Good afternoon. Our target was a pentapeptide repeat-containing protein from unclassified Synechococcus, possibly one domain of a longer chain. Proteins of this family coil their short repeats into a regular, ladder-like helix.

Target sequence: ARLIGADLSRANLSQANLSGADLSEAKLSEANLSQANLSEADLSGANLSKANLSGANLSGADLSRADLRGANLRGAKLGGTNLKGANLWGAKLSPGWDQFADLKGAILPDGAIHP

The binder was a nanobody, which reaches its target mainly through three loops, CDR1, CDR2 and CDR3.

Starting design: QVQLVESGGGLVQAGGSLRLSCAASGRTFSRYAMAWFRQAPGKEREFVAAVSIHDRTEYADSVKGRFTISRDNAKNTVFLQMNSLKPEDTAVYYCAAGYVNYDLTSEEGYSYWGQGTQVTVSS

The predicted pose of the binder on its target:
Amino acid sequence: ARLIGADLSRANLSQANLSGADLSEAKLSEANLSQANLSEADLSGANLSKANLSGANLSGADLSRADLRGANLRGAKLGGTNLKGANLWGAKLSPGWDQFADLKGAILPDGAIHP
Amino acid sequence: QVQLVESGGGLVQAGGSLRLSCAASGRTFSRYAMAWFRQAPGKEREFVAAVSIHDRTEYADSVKGRFTISRDNAKNTVFLQMNSLKPEDTAVYYCAAGYVNYDLTSEEGYSYWGQGTQVTVSS
């Protein structure tokens, strides 16, 4: 797909409709994705370190092995989101964020590894 | 796209048991929450039972202790075991699936619905 591995570091993608997009391995560090629709997007292996994902719809998205260190995920929809092996160290999240996402092997915001 | 097909309904006497099955096709089943809802004639559809992707379950108060929801991710199937059935359980039972973000008991989170299977409990 067109966006595999794309360099979108620090891009302003707030409120963008990226549902179903193939963004695997994209470089999105420090990107503004606030309130973006990323439902069912492939973000596997993407670099989202320090990205603003506040309020984003990540339902059903694949974030496996993604780098989310320091990302702002407050208010994000994470139902059915694949976060297997993702690195969430230092990420900011709303209470209850982990109830509906798949977290096996993820590094949690406090640095613990989810079993 | 997910297609959901229910089976196992039928006529049963009060006090009896039925097991409903819901086979799912299409996308990755294991990342959906799955639920059963039911609708009796002349009534609004109501929540019965749900199971999350982490196997956490919720039940309507009217069925607690009598009904059990379970899922088999290898077979893409969700089940509803219904014991100690009462005439009040008579309804069309619907299987539902979705990316639930907040509340397993609300219809809002379920995007995919089966066609329903009739359960009739005679007194």

Residues are numbered straight along each chain. Everything I describe, poses and outcomes alike, was computed; the outcomes express how good an interface was predicted to be, and no experiment stands behind them. The starting design had no trustworthy placement on the target, so I can't say what its loops touched. Each variant was built from the best design so far.

## Variant 1: positions 53 and 101

Here Ile53 to Leu in CDR2 and Asn101 to Gln in CDR3 were examined together. Predicted binding to the target was enhanced by the pair, which was carried forward. A confident pose now appeared. Leu53 lay against the target's Phe100, Ala101 and Asp102, while Gln101 hydrogen-bonded to Ser59 and the backbone of Leu78 and Gly79, and rested on Lys77. Gln's longer amide side chain may have helped, but the pair can't be separated.

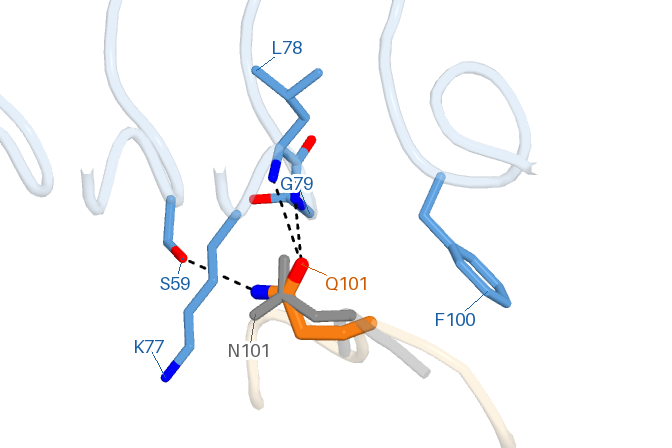
Asn101 to Gln in close-up, old side chain gray, new one orange, and target residues Ser59, Lys77, Leu78, Gly79 and Phe100 blue. These views use one predicted model apiece and draw its polar contacts as dashes; some don't hold up in repeat predictions, and the text doesn't count them.

## Variant 2: position 31

Next, Arg31 to Asn in CDR1, binder against the target: no real change predicted from the best design so far, which stayed as it was. Arg31 had hydrogen-bonded to the backbone of Gly60 and Gly80 and packed on Gly80 and Asn82. Asn31 kept only its contacts with Gly80. The shorter polar side chain presumably saved enough of the interaction.

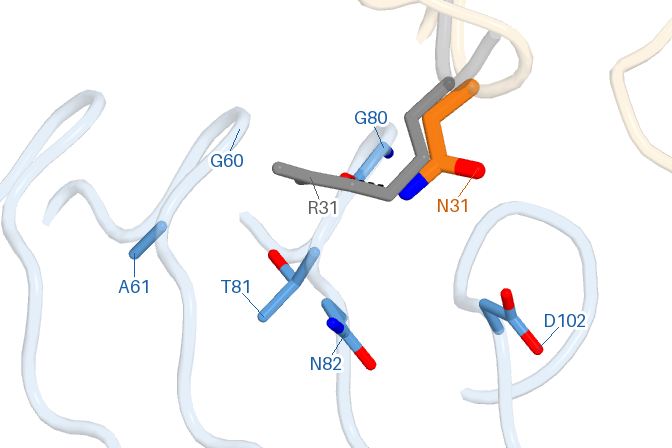
Arg31 to Asn, with target residues Gly60, Gly80, Asn82 and Asp102 among those drawn.

## Variant 3: positions 54, 99 and 101

His54 to Asn, Tyr99 to Phe and Gln101 to Leu were, taken together, predicted to be very unfavorable for binding, and were dropped. In the best design so far, His54 hydrogen-bonded to the backbone of the target's Ala101. Tyr99, in CDR3, hydrogen-bonded to Glu40 and packed across Ser59, Gly60, Gly79 and Gly80. Gln101 held the contacts we have just seen. The variant had no reliable pose. Phe and Leu both removed polar groups, a plausible cause, though no single mutation can be blamed.

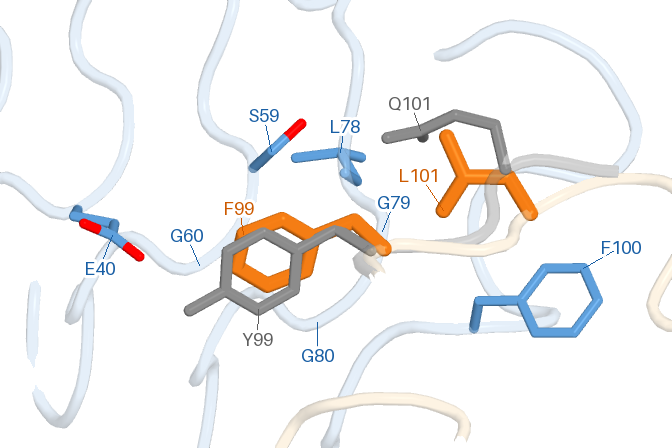
Tyr99 to Phe and Gln101 to Leu, laid onto the earlier design's pose, near target residues Glu40, Ser59, Leu78 and Gly79.

## Variant 4: position 32

The Tyr32 to Arg variant changed CDR1 alone. Toward the target, it was predicted to be the stronger binder, and became the best design so far. Tyr32 had only grazed Glu40; Arg32 formed a salt bridge with it. The binder's Arg27 gave up its own salt bridge to Glu40, so one partner replaced another. Opposite charges suit each other here, and Arg32 may simply have been the better-placed partner.

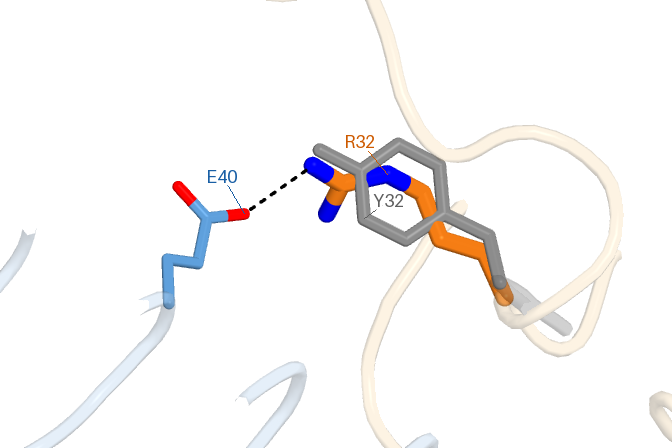
Tyr32 to Arg, with target residue Glu40.

## Variant 5: positions 99, 100 and 101

This variant put three mutations into CDR3: Tyr99 to His, Val100 to Pro and Gln101 to Asn. It would seem that together they left predicted affinity for the target much lower, and they were not kept. Tyr99 and Gln101 had their familiar contacts, and Val100 packed on the target's Phe100. None could be placed confidently afterwards. Pro stiffens a backbone and Asn is shorter than Gln, so either might have hurt; the variant doesn't tell us which.

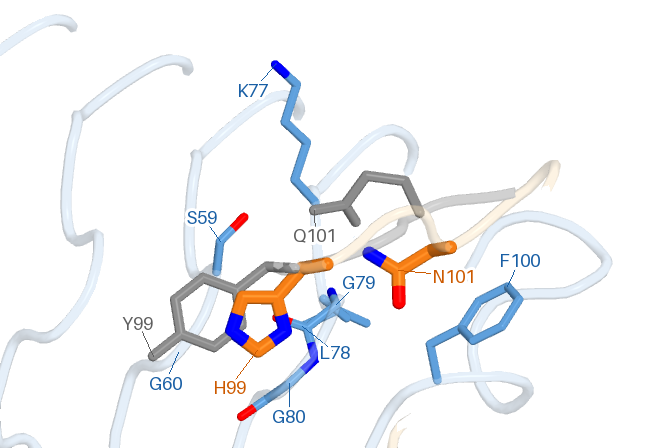
Tyr99 to His and Gln101 to Asn, laid onto the earlier design's pose, near target residues Ser59, Lys77, Leu78 and Gly79.

## Variant 6: position 28

It was binding to the target that was assessed for Thr28 to Lys, in CDR1; the variant was predicted to bind more strongly than the best design so far, and replaced it. Thr28 had just brushed Glu40. Lys28 packed on Glu40 and hydrogen-bonded to the backbone of Gly60. Nearby, Arg31 gained a salt bridge to Asp102 but lost its hydrogen bond to Gly60, and Leu53 lost its packing on Ala101. A longer, positive side chain plausibly suits this acidic spot.

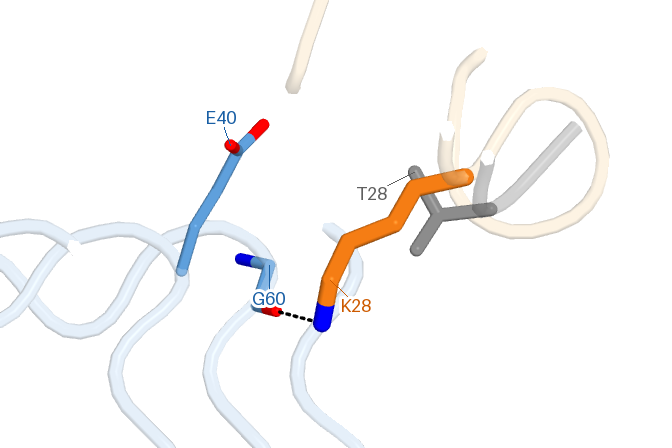
Thr28 to Lys, with target residues Glu40 and Gly60.

## Variant 7: positions 52, 53 and 99

Here Ser52 to Leu and Leu53 to Tyr in CDR2 were examined with Tyr99 to Arg in CDR3. Predicted binding to the target was severely diminished, and the variant was set aside. Ser52 had packed on Phe100, Leu53 on Gly80 and Phe100, and Tyr99 had spanned Glu40 and the glycines. No dependable pose remained. Larger side chains in CDR2 may have crowded the fit, but the loss of Tyr99 is an equally open explanation.

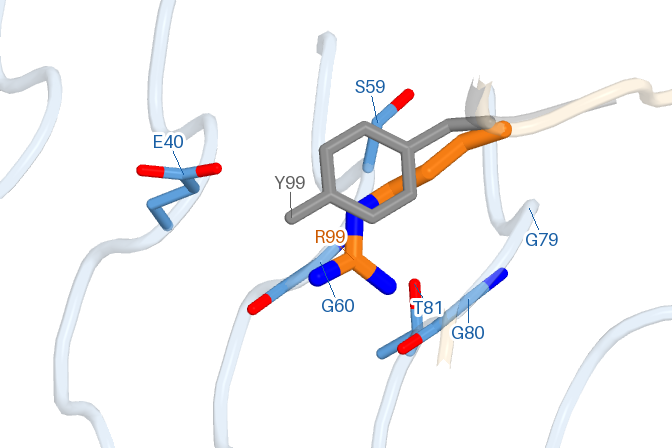
Tyr99 to Arg, laid onto the earlier design's pose, near target residues Glu40, Ser59, Gly60 and Gly80.

## Variant 8: position 31

Arg31 to Gln, binder against the target: again, no real change predicted from the best design so far, which was retained. Arg31 had a salt bridge to Asp102, hydrogen bonds to the backbone of Gly80 and Thr81, and packing on Gly80 and Asn82. Gln31 hydrogen-bonded to the backbone of Gly60 and Gly80 and packed on Gly80. The new backbone contact may have made up for the lost charge pairing.

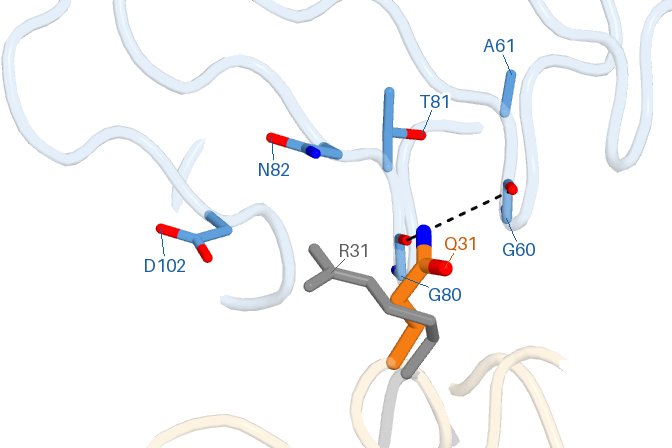
Arg31 to Gln, with target residues Gly60, Gly80, Thr81 and Asp102 among those drawn.

## Variant 9: positions 31, 52 and 103

Arg31 to Lys, Ser52 to Arg and, in CDR3, Asp103 to Arg were jointly predicted to be very unfavorable for binding, and went no further. Arg31 had the contacts just described, Ser52 packed on Phe100, and Asp103 only skimmed Phe100. The pose was lost. Two bulky positive residues replaced smaller ones, which may have disturbed the fit, but the mutations weren't tested apart.

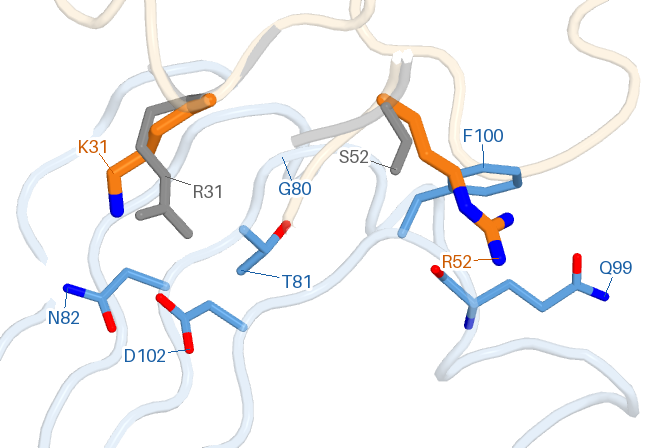
Arg31 to Lys and Ser52 to Arg, laid onto the earlier design's pose, near target residues Gly80, Asn82, Phe100 and Asp102.

## Variant 10: positions 31, 99 and 103

The next variant combined Arg31 to Ile, Tyr99 to Arg and Asp103 to Asn. Toward the target, it was predicted to be much the weaker binder, so the best design stayed put. Ile31 could not replace the polar contacts of Arg31, and Arg99 took away the aromatic ring that had covered Ser59 and Gly60. Either could have contributed to the missing pose; Asp103 had made little contact to lose.

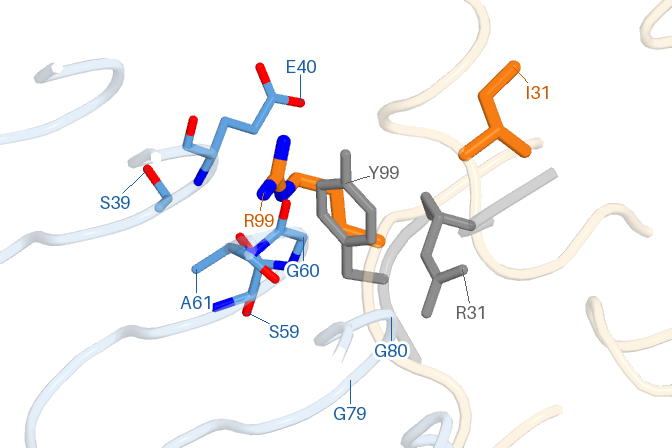
Tyr99 to Arg and Arg31 to Ile, laid onto the earlier design's pose, near target residues Glu40, Ser59, Gly60 and Gly80.

## Variant 11: position 101

Now a single mutation, Gln101 to Glu. It would seem that it left predicted affinity for the target far lower, and it was rejected. Gln101 had hydrogen-bonded to Ser59 and the backbone of Leu78 and Gly79, beside Lys77. One might expect Glu to welcome that lysine, yet no confident pose survived. Glu is almost the same size as Gln, so the neutral amide itself seems to matter.

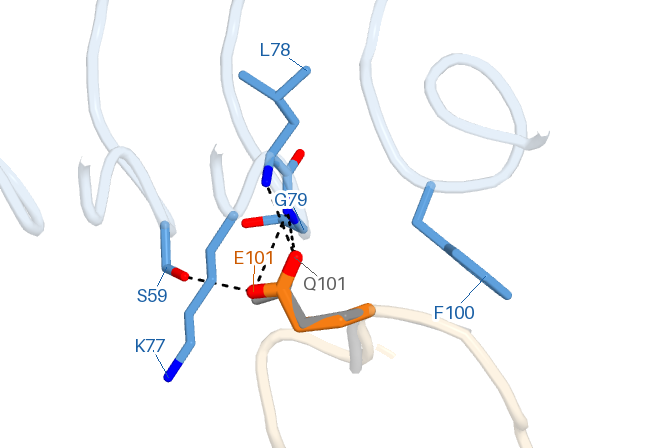
Gln101 to Glu, with target residues Ser59, Lys77, Leu78 and Gly79 among those drawn.

## Variant 12: positions 52 and 54

Binding to the target was assessed for Ser52 to Tyr with His54 to Asn, both in CDR2; the variant was predicted to bind less strongly than the best design so far, and was dropped. Tyr52 did gain hydrogen bonds to the backbone of Gly80 and Phe100, and still packed on Phe100. But Asn54 lost the contact His54 had made with Ala101's backbone, Arg31 came off Gly80, and Leu53 came off Phe100. The bulk of Tyr52 may have displaced its neighbors.

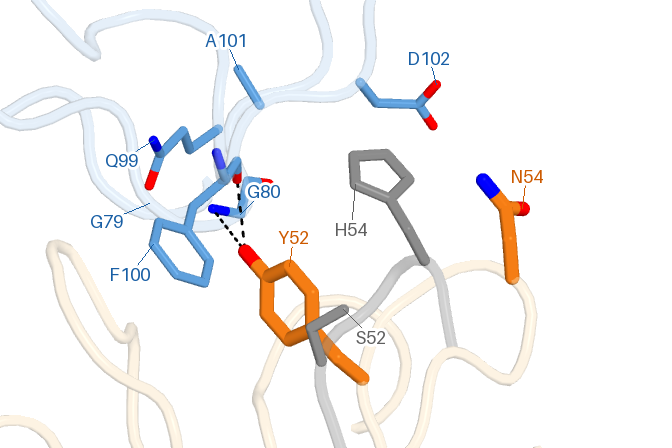
Ser52 to Tyr and His54 to Asn, with target residues Gly80, Phe100 and Ala101 among those drawn.

## Variant 13: positions 31, 53 and 54

Here Arg31 to Gln, Leu53 to Ile and His54 to Asn were examined together. Predicted binding to the target was enhanced, and all three were carried forward. Gln31 hydrogen-bonded to the backbone of Gly60, Ala61 and Gly80. Ile53 packed on Gly80, Phe100, Ala101 and Asp102, a broader footing than Leu53 had. Asn54 reached the backbone of Gln99 as well as Ala101. Ser52 lost its packing on Phe100, and Tyr99 its packing on Gly79. Compact side chains may have let CDR2 settle closer, but the credit stays shared.

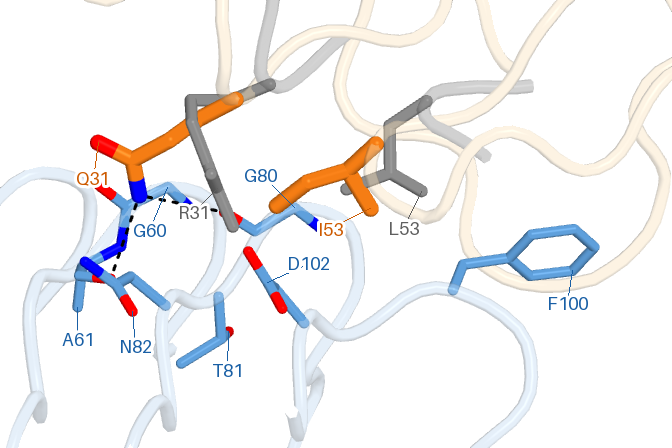
Arg31 to Gln and Leu53 to Ile, with target residues Gly60, Gly80, Phe100 and Asp102 among those drawn.

## Variant 14: positions 28, 32 and 56

Lys28 to Asn, Arg32 to Val and Arg56 to Asp, binder against the target: a steep predicted regression from the best design so far, and not adopted. Lys28 had held Glu40 and Gly60, Arg32 its salt bridge to Glu40, and Arg56, in CDR2, a hydrogen bond to Gln99's backbone. The replacements held nothing steadily. Removing positive charge near Glu40 probably hurt, though the shares are unknown.

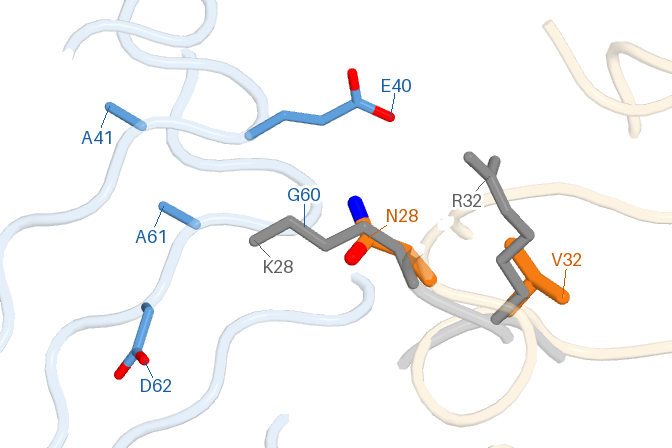
Lys28 to Asn and Arg32 to Val, with target residues Glu40, Gly60 and Asp62 among those drawn.

## Variant 15: positions 99, 102 and 103

Tyr99 to Leu, Tyr102 to Thr and Asp103 to Ser, all in CDR3, were together predicted to be very unfavorable for binding, and were discarded. Leu99 still packed on Glu40, Ser59 and Gly60, but the hydrogen bond to Glu40 was gone. Positions 102 and 103 had made only passing contact before and after. Lys28 gained a hydrogen bond to Glu40's backbone; Asn54 lost its bond to Ala101's. The missing Tyr99 hydroxyl is a reasonable suspect, but the contacts alone hardly explain so large a drop.

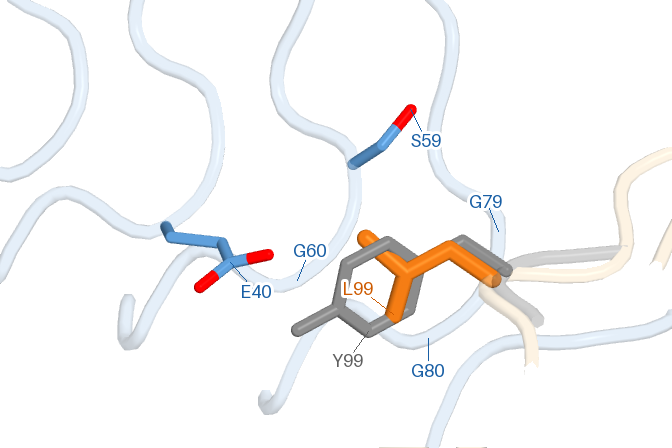
Tyr99 to Leu, with target residues Glu40, Ser59 and Gly60 among those drawn.

## Variant 16: positions 54 and 99

This variant paired Asn54 to Asp with Tyr99 to Ala. Toward the target, it was predicted to be much the weaker binder, and the best design was unchanged. Asn54 had hydrogen-bonded to the backbone of Gln99 and Ala101, and Tyr99 had covered Ser59 and Gly60 while bonding to Glu40. The pose disappeared. Ala is too small to fill the space of Tyr, and Asp brings negative charge near Asp98 and Asp102; either might be responsible.

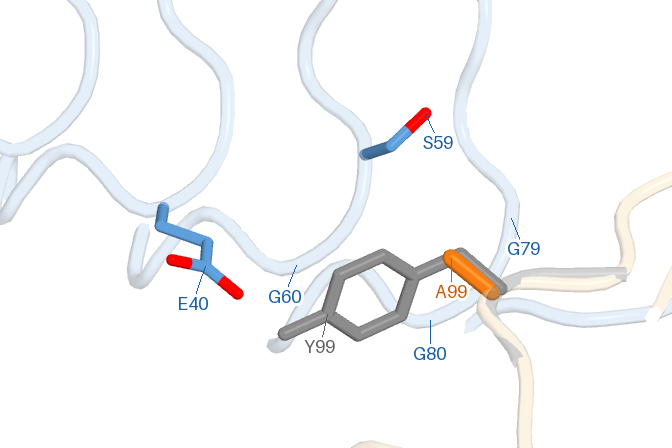
Tyr99 to Ala, laid onto the earlier design's pose, near target residues Glu40, Ser59, Gly60 and Gly80.

## Variant 17: positions 54, 56 and 101

Asn54 to Tyr, Arg56 to Leu and Gln101 to Asp came as a set. It would seem that they left predicted affinity for the target far lower, and they were not kept. Each original residue had hydrogen-bonded to target backbone: Asn54 and Arg56 around Gln99, Gln101 at Leu78 and Gly79. No confident pose remained. Asp101 is both shorter than Gln and charged, a likely handicap, but the other two changes cloud the picture.

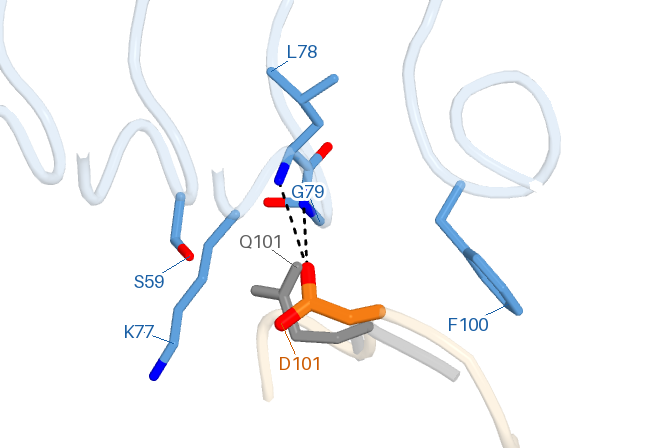
Gln101 to Asp, with target residues Ser59, Lys77, Leu78 and Gly79 among those drawn.

## Variant 18: position 101

Binding to the target was assessed for Gln101 to Leu on its own; the variant was predicted to bind far less strongly than the best design so far, and was turned down. Leu is similar in length to Gln but cannot hydrogen-bond through its side chain, so the links to Ser59, Leu78 and Gly79 had no replacement. The pose was lost here without any help from other mutations.

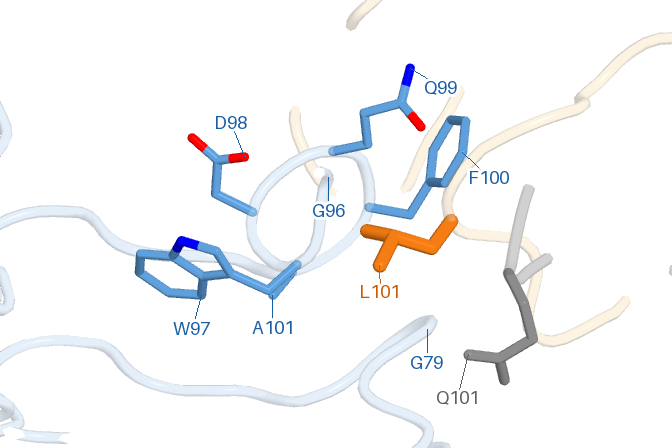
Gln101 to Leu, laid onto the earlier design's pose, with target residues Trp97, Gln99 and Phe100 among those drawn.

## Where the design ended up

The overall best was the design from variant 13, predicted to be far better than the start. It differed from the start by Thr28 to Lys, Arg31 to Gln, Tyr32 to Arg, His54 to Asn and Asn101 to Gln; position 53 had returned to Ile.

Final design: QVQLVESGGGLVQAGGSLRLSCAASGRKFSQRAMAWFRQAPGKEREFVAAVSINDRTEYADSVKGRFTISRDNAKNTVFLQMNSLKPEDTAVYYCAAGYVQYDLTSEEGYSYWGQGTQVTVSS

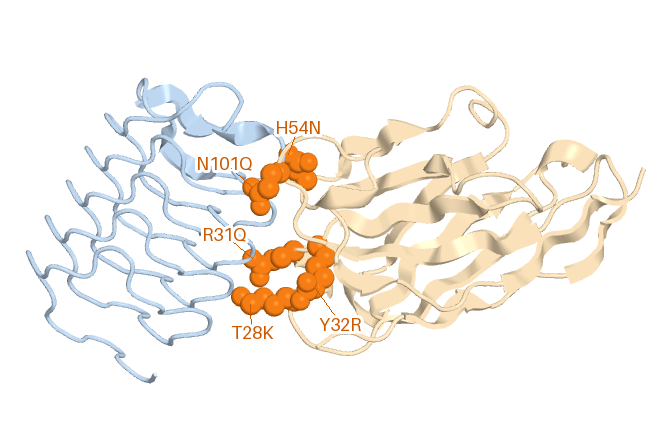
The whole final complex, target pale blue and binder pale orange, with the side chains that differ from the start shown as orange spheres.

## What this target wants from a binder

The predictions favor a neutral, Gln-length amide at position 101, reaching Ser59, Leu78 and Gly79. This is the firmest lesson: Glu and Leu each failed there alone.

Near Glu40, they favor positive side chains: Lys28 and Arg32 each helped as single mutations. Position 31 is more forgiving. Asn and Gln each matched Arg there, so a polar side chain reaching backbone seems enough, while Lys and Ile appeared only in failing combinations.

Tyr99 is best left alone. Phe, His, Arg, Leu and Ala all accompanied large predicted losses, though always beside other changes. An aromatic ring with a hydroxyl fits the evidence.

In CDR2, keep a compact greasy residue, Ile or Leu, at 53 against Phe100, and a small Ser at 52. Asn54 did well in one combination and poorly in others, so its value depends on its surroundings. Keeping Arg56, Val100 and Asp103 is prudent, but none was tested alone.

Above all, avoid trading a polar residue that reaches target backbone for a greasy or acidic one.